Engineer: The target is a DUF3168 domain-containing protein: MQSAKLQLFNYLYEQFQSLGVPVIETKELNQELPYPFIAIQTVNDHISRLTFDSFGGSPSATVHIWSVSDDKGANDELYMQVQNILLNDFSLDGYTLTQPNLTVNEMTVIETNQELLHTVINIEYNAH

The starting design is a 92-residue minibinder: MTKKEELLAKIRVFGRKVQMDINNPDVDEEGDRQNLERIYQEAMGLLAEASQVDADAEVDEVLRRLNAALEEFRAAEQRVEEHVEERERRRQ

Structure prediction before any mutation:
Amino acid sequence: MQSAKLQLFNYLYEQFQSLGVPVIETKELNQELPYPFIAIQTVNDHISRLTFDSFGGSPSATVHIWSVSDDKGANDELYMQVQNILLNDFSLDGYTLTQPNLTVNEMTVIETNQELLHTVINIEYNAH
Amino acid sequence: MTKKEELLAKIRVFGRKVQMDINNPDVDEEGDRQNLERIYQEAMGLLAEASQVDADAEVDEVLRRLNAALEEFRAAEQRVEEHVEERERRRQ
């Protein structure tokens, strides 16, 4: 049985691949990707009293969307698709993830010949 | 494909990694130190590669972005250290 952190990463990776854009783990970025692309970063499990019976931790992930800023409609559509995937309860192997808590920040990155939008989405679940 | 174009692509990728990494708030203190060392070493390698390429306005602009990314990373590191120090003061 894999940890909730690893299972969450694999689940999100598979779900985001259905959106038709490149999907990577943030640490594996080693070359430029076409925009838009999604990067997933899982953070540590903050599991303070994990037992088999009743308590899990709070597995979390950070999801990054990198896009060209000038097509606001396309950017919003992709963001909504990502949000819809994240704002669900779902079951993993040995874990049920519920009560998604989502926070979003957006930043503009100016490059020589284009303006990029960097969207940072933090998501935390209750695992049990 | 030129060495300049490869360098510029590496620096852009490095900037993306730094921006994404500074949004990871739950790295423990040991992980923070190891991650800082890796980021700094990668930046030093990129700067060394830059010294082998003819300077022009495009190279200068990308180097400014590399330095800006490093400044943001250092600022994020300082916020983590201030939070740890504040917690220790309250415990004493």

Where do they meet?

Analyst: Binder helix 1 lies across target strands bearing H64, W66 and E111, and against the target loop from L29 to E32. The structures and the changes in binding all come from computation, not laboratory measurement.

Engineer: The first trial makes R12Y and M20L in helix 1. R12 forms a salt bridge with target E32, and M20 rests against target T26, A39, H64 and W66. What would you expect the pair to do to binding?

Analyst: Weaken it greatly, by the prediction, so the starting sequence remains the working design. No reliable pose emerges. Losing the charge pair or replacing flexible methionine with branched leucine could each be responsible.

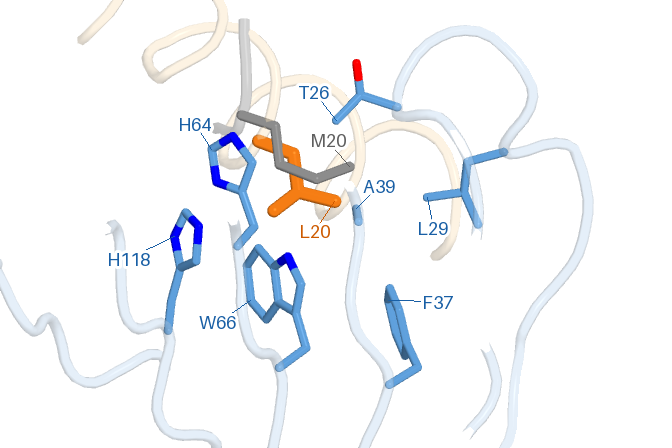
M20L, with the old side chain gray, the new one orange, and target residues including T26, H64 and W66 blue. Each close-up shows one of several predicted models, with close polar atoms joined by dashes; the text counts only contacts that most of the models share.

Engineer: Binder V13 nestles against target L29, N30, Q31 and E32. Tell me what V13H does to affinity.

Analyst: It lowers predicted affinity sharply, leaving no dependable pose. A larger, polar ring probably fits poorly against that loop.

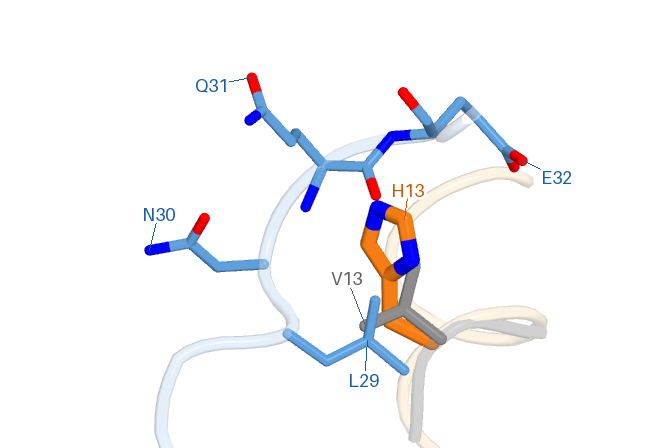
V13H beside target L29, N30, Q31 and E32.

Engineer: D21 in helix 1 grazes target Q41, and E61 in helix 3 grazes target T112. Assess whether D21S with E61H damages binding.

Analyst: It doesn't; predicted binding improves, and both enter the working design. S21 still only grazes Q41. H61 hydrogen-bonds to the backbone of target I110, while binder R65 loses its contacts there and binder E29 gains a salt bridge with target K5. Neither substitution can be credited alone.

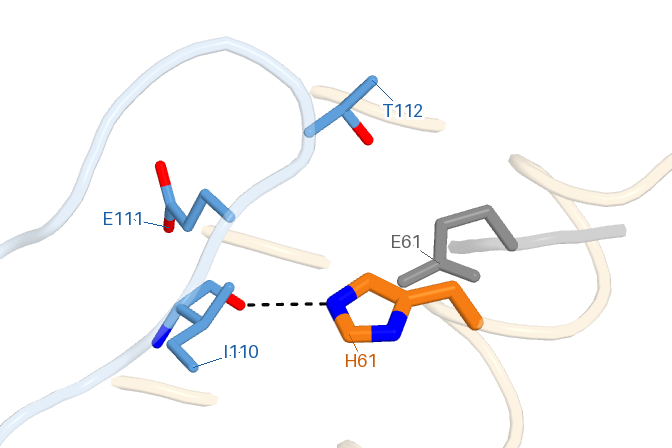
E61H near target I110, E111 and T112.

Engineer: Binder A55, in a loop, and E88, in helix 3, have no lasting target contact. What should A55S with E88Q do, if anything?

Analyst: Strengthen modelled binding greatly, and both are kept. Neither new residue holds the target, but the pose shifts: binder A9, R16 and Q19 gain contacts with target E32, L29 and H118 respectively, while the new E29 and H61 bonds disappear. The contacts don't explain why it shifts.

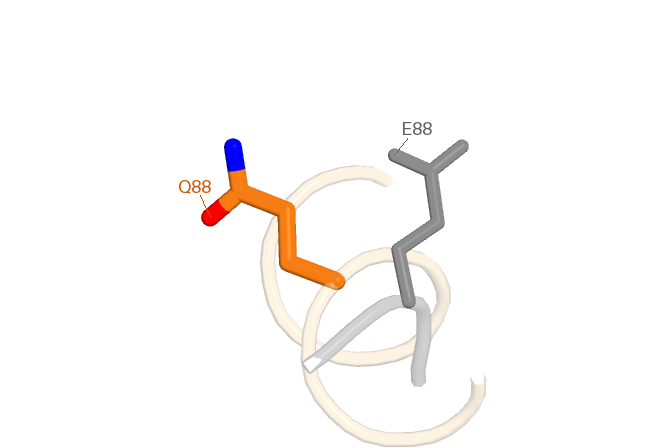
E88Q, with no target residue near enough to draw.

Engineer: Binder K17 lies against target L29 and hydrogen-bonds to its backbone, while M20 touches target T26, H64 and W66. What do K17R and M20L do to affinity?

Analyst: They lower computed affinity steeply, with no trustworthy pose. M20L has now appeared in two poor variants, which makes it suspect without isolating it.

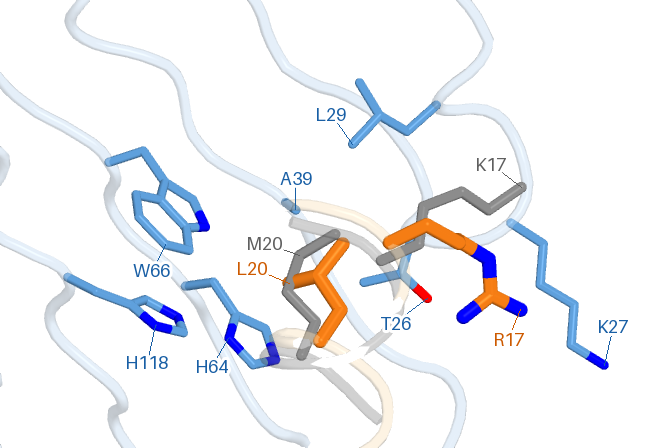
K17R and M20L among target T26, L29, H64 and W66.

Engineer: A9 in helix 1 touches target E32, and R87 in helix 3 has no regular partner. Does A9L with R87M damage binding?

Analyst: It does; predicted binding suffers badly. L9 still touches E32 and M87 stays unengaged, but binder L47 loses contact with target E111. Leucine may be too bulky or greasy beside the glutamate, though R87M could contribute.

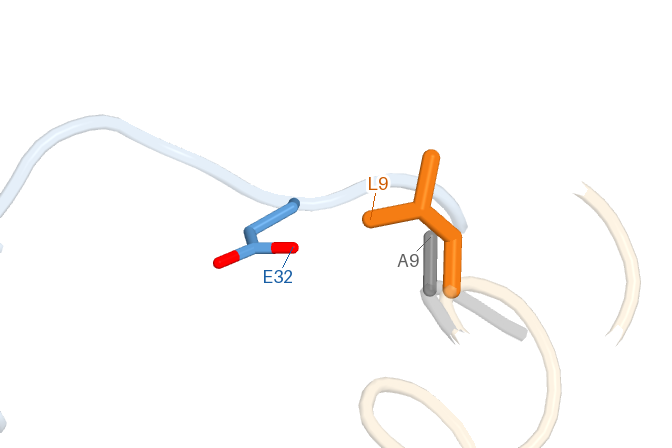
A9L beside target E32.

Engineer: M20 sits on target T26, H64 and W66, and R91 in helix 3 hydrogen-bonds to target H46. What do you expect from M20S with R91L?

Analyst: Much weaker predicted binding. S20 only brushes that patch, and L91 makes no stable contact. Serine is probably too short to cover the rings, and leucine's side chain cannot hydrogen-bond. Either loss could matter.

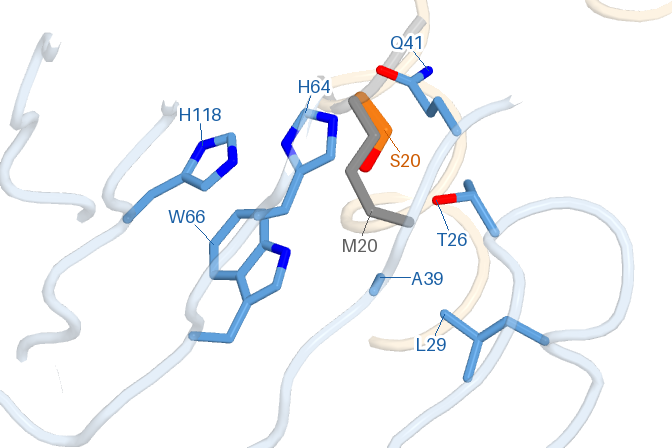
M20S facing target T26, Q41, H64 and W66.

Engineer: M44 in helix 2 just reaches target E111. Tell me how M44R affects affinity.

Analyst: It raises predicted affinity and joins the working design. R44 hydrogen-bonds to the backbone of target I110. The likely advantage is that arginine offers a hydrogen-bond donor at the end of a long side chain, which methionine lacks.

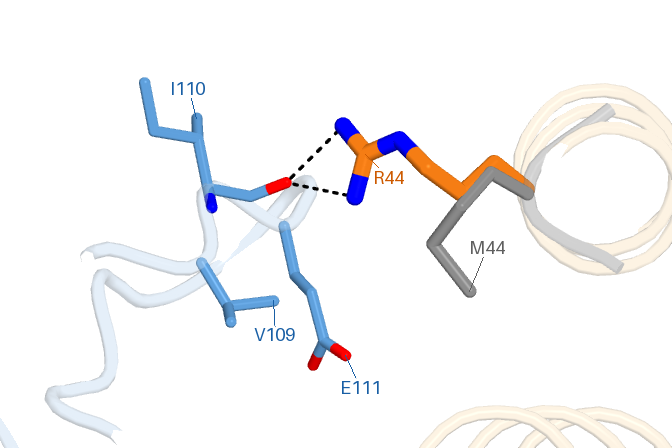
M44R near target V109, I110 and E111.

Engineer: Binder R16 lies against target L29 and W66, hydrogen-bonds to Y35 and forms a salt bridge with E111. Its neighbor K17 holds target L29. Assess whether R16Y with K17D harms binding.

Analyst: It does; modelled binding suffers severely, and the pose is uncertain. Removing both long, positive side chains probably dismantles that network.

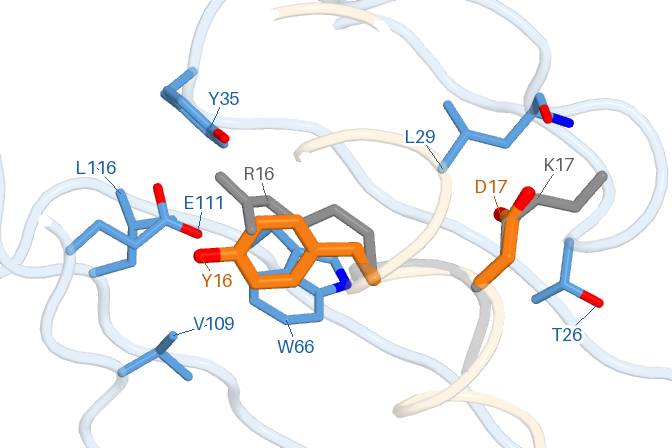
R16Y and K17D among target L29, Y35, W66 and E111.

Engineer: Binder V13 contacts the target's L29 to E32 loop, and R44 bonds to the target's I110 backbone. What would V13M with R44Y do?

Analyst: Weaken predicted binding greatly. M13 loses target N30, and Y44 has no steady partner. Other contacts rearrange, with binder K17 gaining target N30 and binder Q19 losing target H118. Crowding at the loop and the missing backbone bond are both plausible causes.

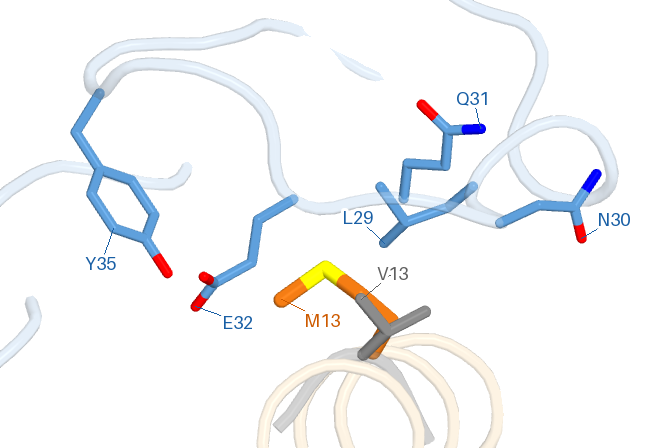
V13M beside target L29, N30, Q31 and E32.

Engineer: Binder A9 touches target E32. What does A9S do to affinity?

Analyst: It leaves computed affinity about unchanged, so alanine stays. S9 keeps the contact and adds a hydrogen bond to E32, which may merely replace bonds to water.

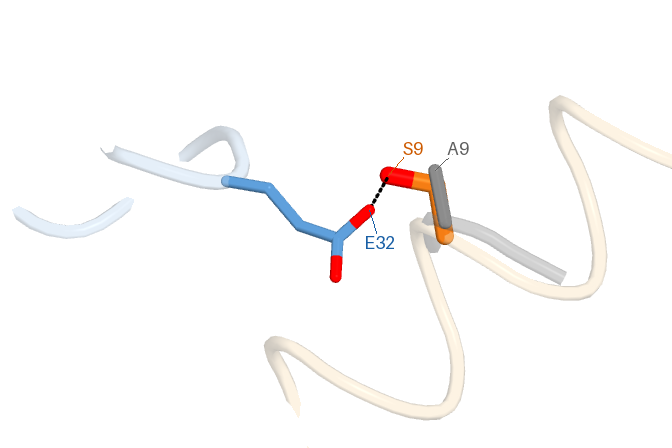
A9S next to target E32.

Engineer: In helix 3, E81 forms a salt bridge with target K27, and V84 skims target N44. Does E81D with V84A damage binding?

Analyst: It doesn't; predicted binding is roughly stable, and neither is adopted. A84 still skims N44, while the shorter D81 loses the bridge, suggesting that this charge pair contributes little.

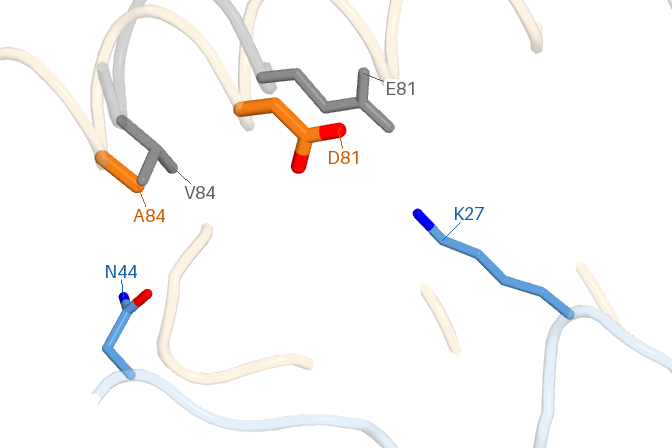
E81D and V84A with target K27 and N44.

Engineer: Binder R16 engages target L29, Y35, W66 and E111, and Y40 in helix 2 brushes target V109. What do you expect of R16D with Y40T?

Analyst: Far weaker modelled binding. D16 still touches W66 but puts a negative charge near E111. T40 has no lasting contact, and binder R44 loses its backbone bond. Repulsion is a likely cause, though Y40T may contribute.

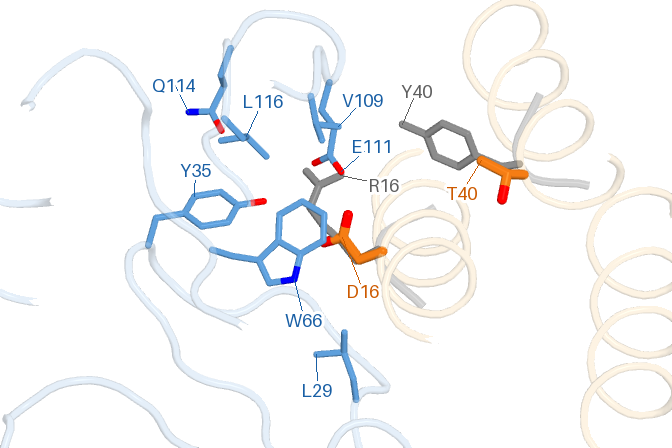
R16D and Y40T near target W66, V109 and E111.

Engineer: Starting from those same R16 contacts, tell me what R16D alone does to affinity.

Analyst: It lowers predicted affinity drastically, with no reliable pose, so the damage doesn't require Y40T. Aspartate seemingly has neither the reach nor the charge for this site.

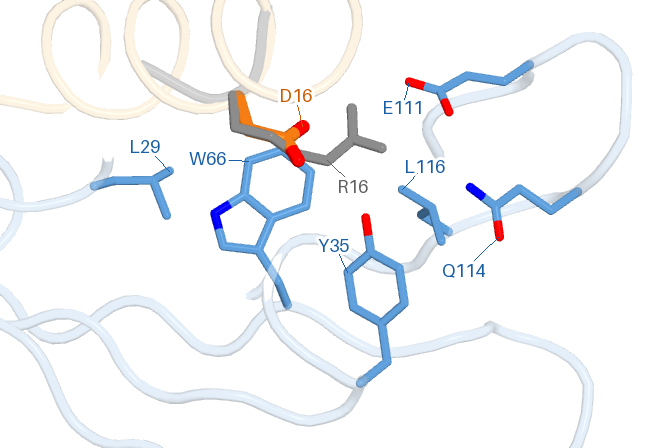
R16D among target L29, Y35, W66 and E111.

Engineer: Q19 in helix 1 rests on target W66 and H118. P25, in the following loop, lightly touches target T62 and N122. Assess whether Q19H with P25G damages binding.

Analyst: It doesn't; computed binding improves, and both are carried forward. H19 keeps both contacts, adds target M107 and hydrogen-bonds to H118. The G25 backbone bonds to T62. Binder N24 gains bonds to target Q41 and H64, and binder D26 switches its bond from target N44 to Q41, although M20's backbone bond to Q41 goes. The ring may pack better and glycine may let the loop settle, but their effects aren't separated.

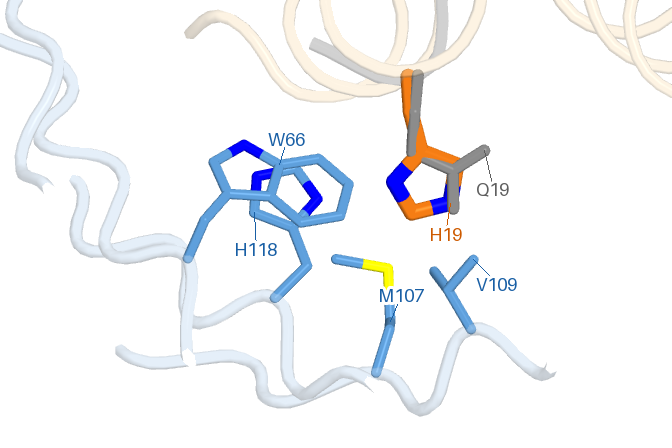
Q19H beside target W66, M107 and H118.

Engineer: Binder N24 now touches target Q41 and bonds to both Q41 and H64. What would N24S do, if anything?

Analyst: Next to nothing in the prediction, so asparagine stays. S24 retains only the Q41 bond. Binder V84 and Q88 gain contact with target N44, while binder R91 loses its salt bridge with target D45. The H64 bond seems dispensable, or else compensated.

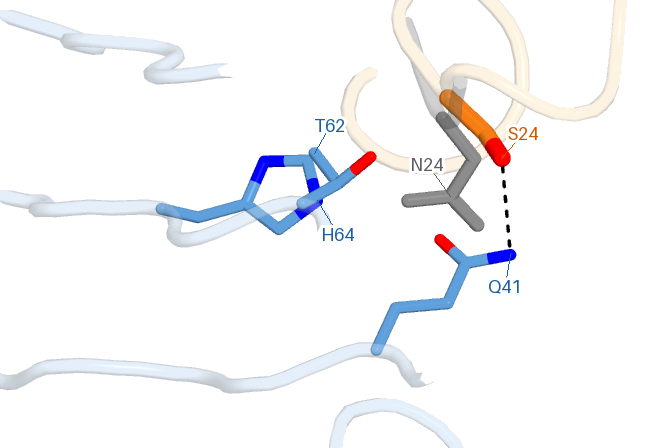
N24S near target Q41, T62 and H64.

Engineer: In helix 1, K17 holds target L29, and N23 lies against target M107 and V120. What do K17D and N23L do to affinity?

Analyst: They lower expected affinity markedly, and no pose is dependable. Leucine looks reasonable beside those hydrophobic residues, so suspicion leans toward K17D, present in another poor variant but never tested alone.

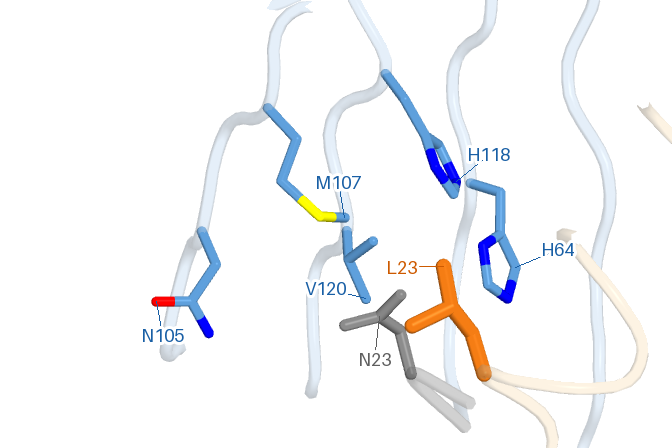
N23L among target H64, M107, H118 and V120.

Engineer: Binder loop residue D26 bonds to target Q41 and touches V43, while binder V84 has no consistent contact. Does D26P with V84L damage binding?

Analyst: It does; predicted binding suffers heavily. P26 keeps V43 but loses the Q41 bond, and L84 stays unengaged. Binder E81 also loses its bridge to target K27, a loss tolerated earlier. Proline may constrain the loop unfavorably, though V84L cannot be excluded.

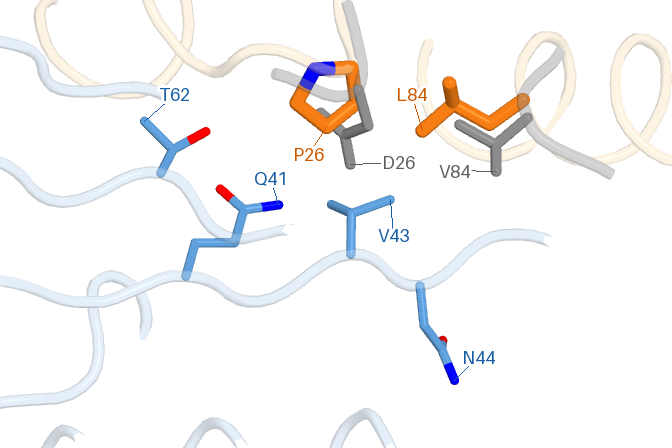
D26P and V84L near target Q41, V43 and N44.

Engineer: Which design comes out best overall?

Analyst: The one carrying Q19H, D21S, P25G, M44R, A55S, E61H and E88Q: MTKKEELLAKIRVFGRKVHMSINNGDVDEEGDRQNLERIYQEARGLLAEASQVDSDAEVDHVLRRLNAALEEFRAAEQRVEEHVEERQRRRQ

Its interface is confidently modelled, and its predicted binding is far better than the starting design's.

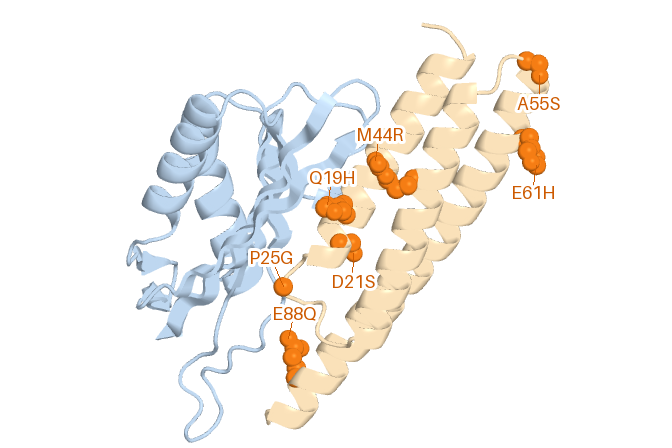
The whole final complex, with the target pale blue, the binder pale orange and side chains that differ from the start as orange spheres.

Engineer: What does this target want from a binder?

Analyst: The predictions favor an interface carried by binder helix 1. The clearest preferences are compact valine at 13, against the target's L29 to E32 loop, and arginine at 16, reaching target Y35, W66 and E111. On helix 2, they favor arginine at 44, donating a hydrogen bond to the target's I110 backbone.

Paired substitutions suggest, less firmly, keeping positive R12 by target E32, long K17 at target L29, and flexible, hydrophobic M20 over target H64 and W66. They also favor a histidine ring at 19 together with glycine at 25, in a loop that hydrogen-bonds to the target's strands. D21S with E61H and A55S with E88Q help as pairs, for reasons the contacts leave unclear.

Binder position 9 accepts alanine or serine, 24 accepts asparagine or serine, and the E81 salt bridge appears optional. The predictions disfavor histidine at 13 and negative charge at 16. On paired evidence only, they also disfavor bulk at 9, methionine at 13, aspartate at 17, leucine or serine at 20, and proline at 26.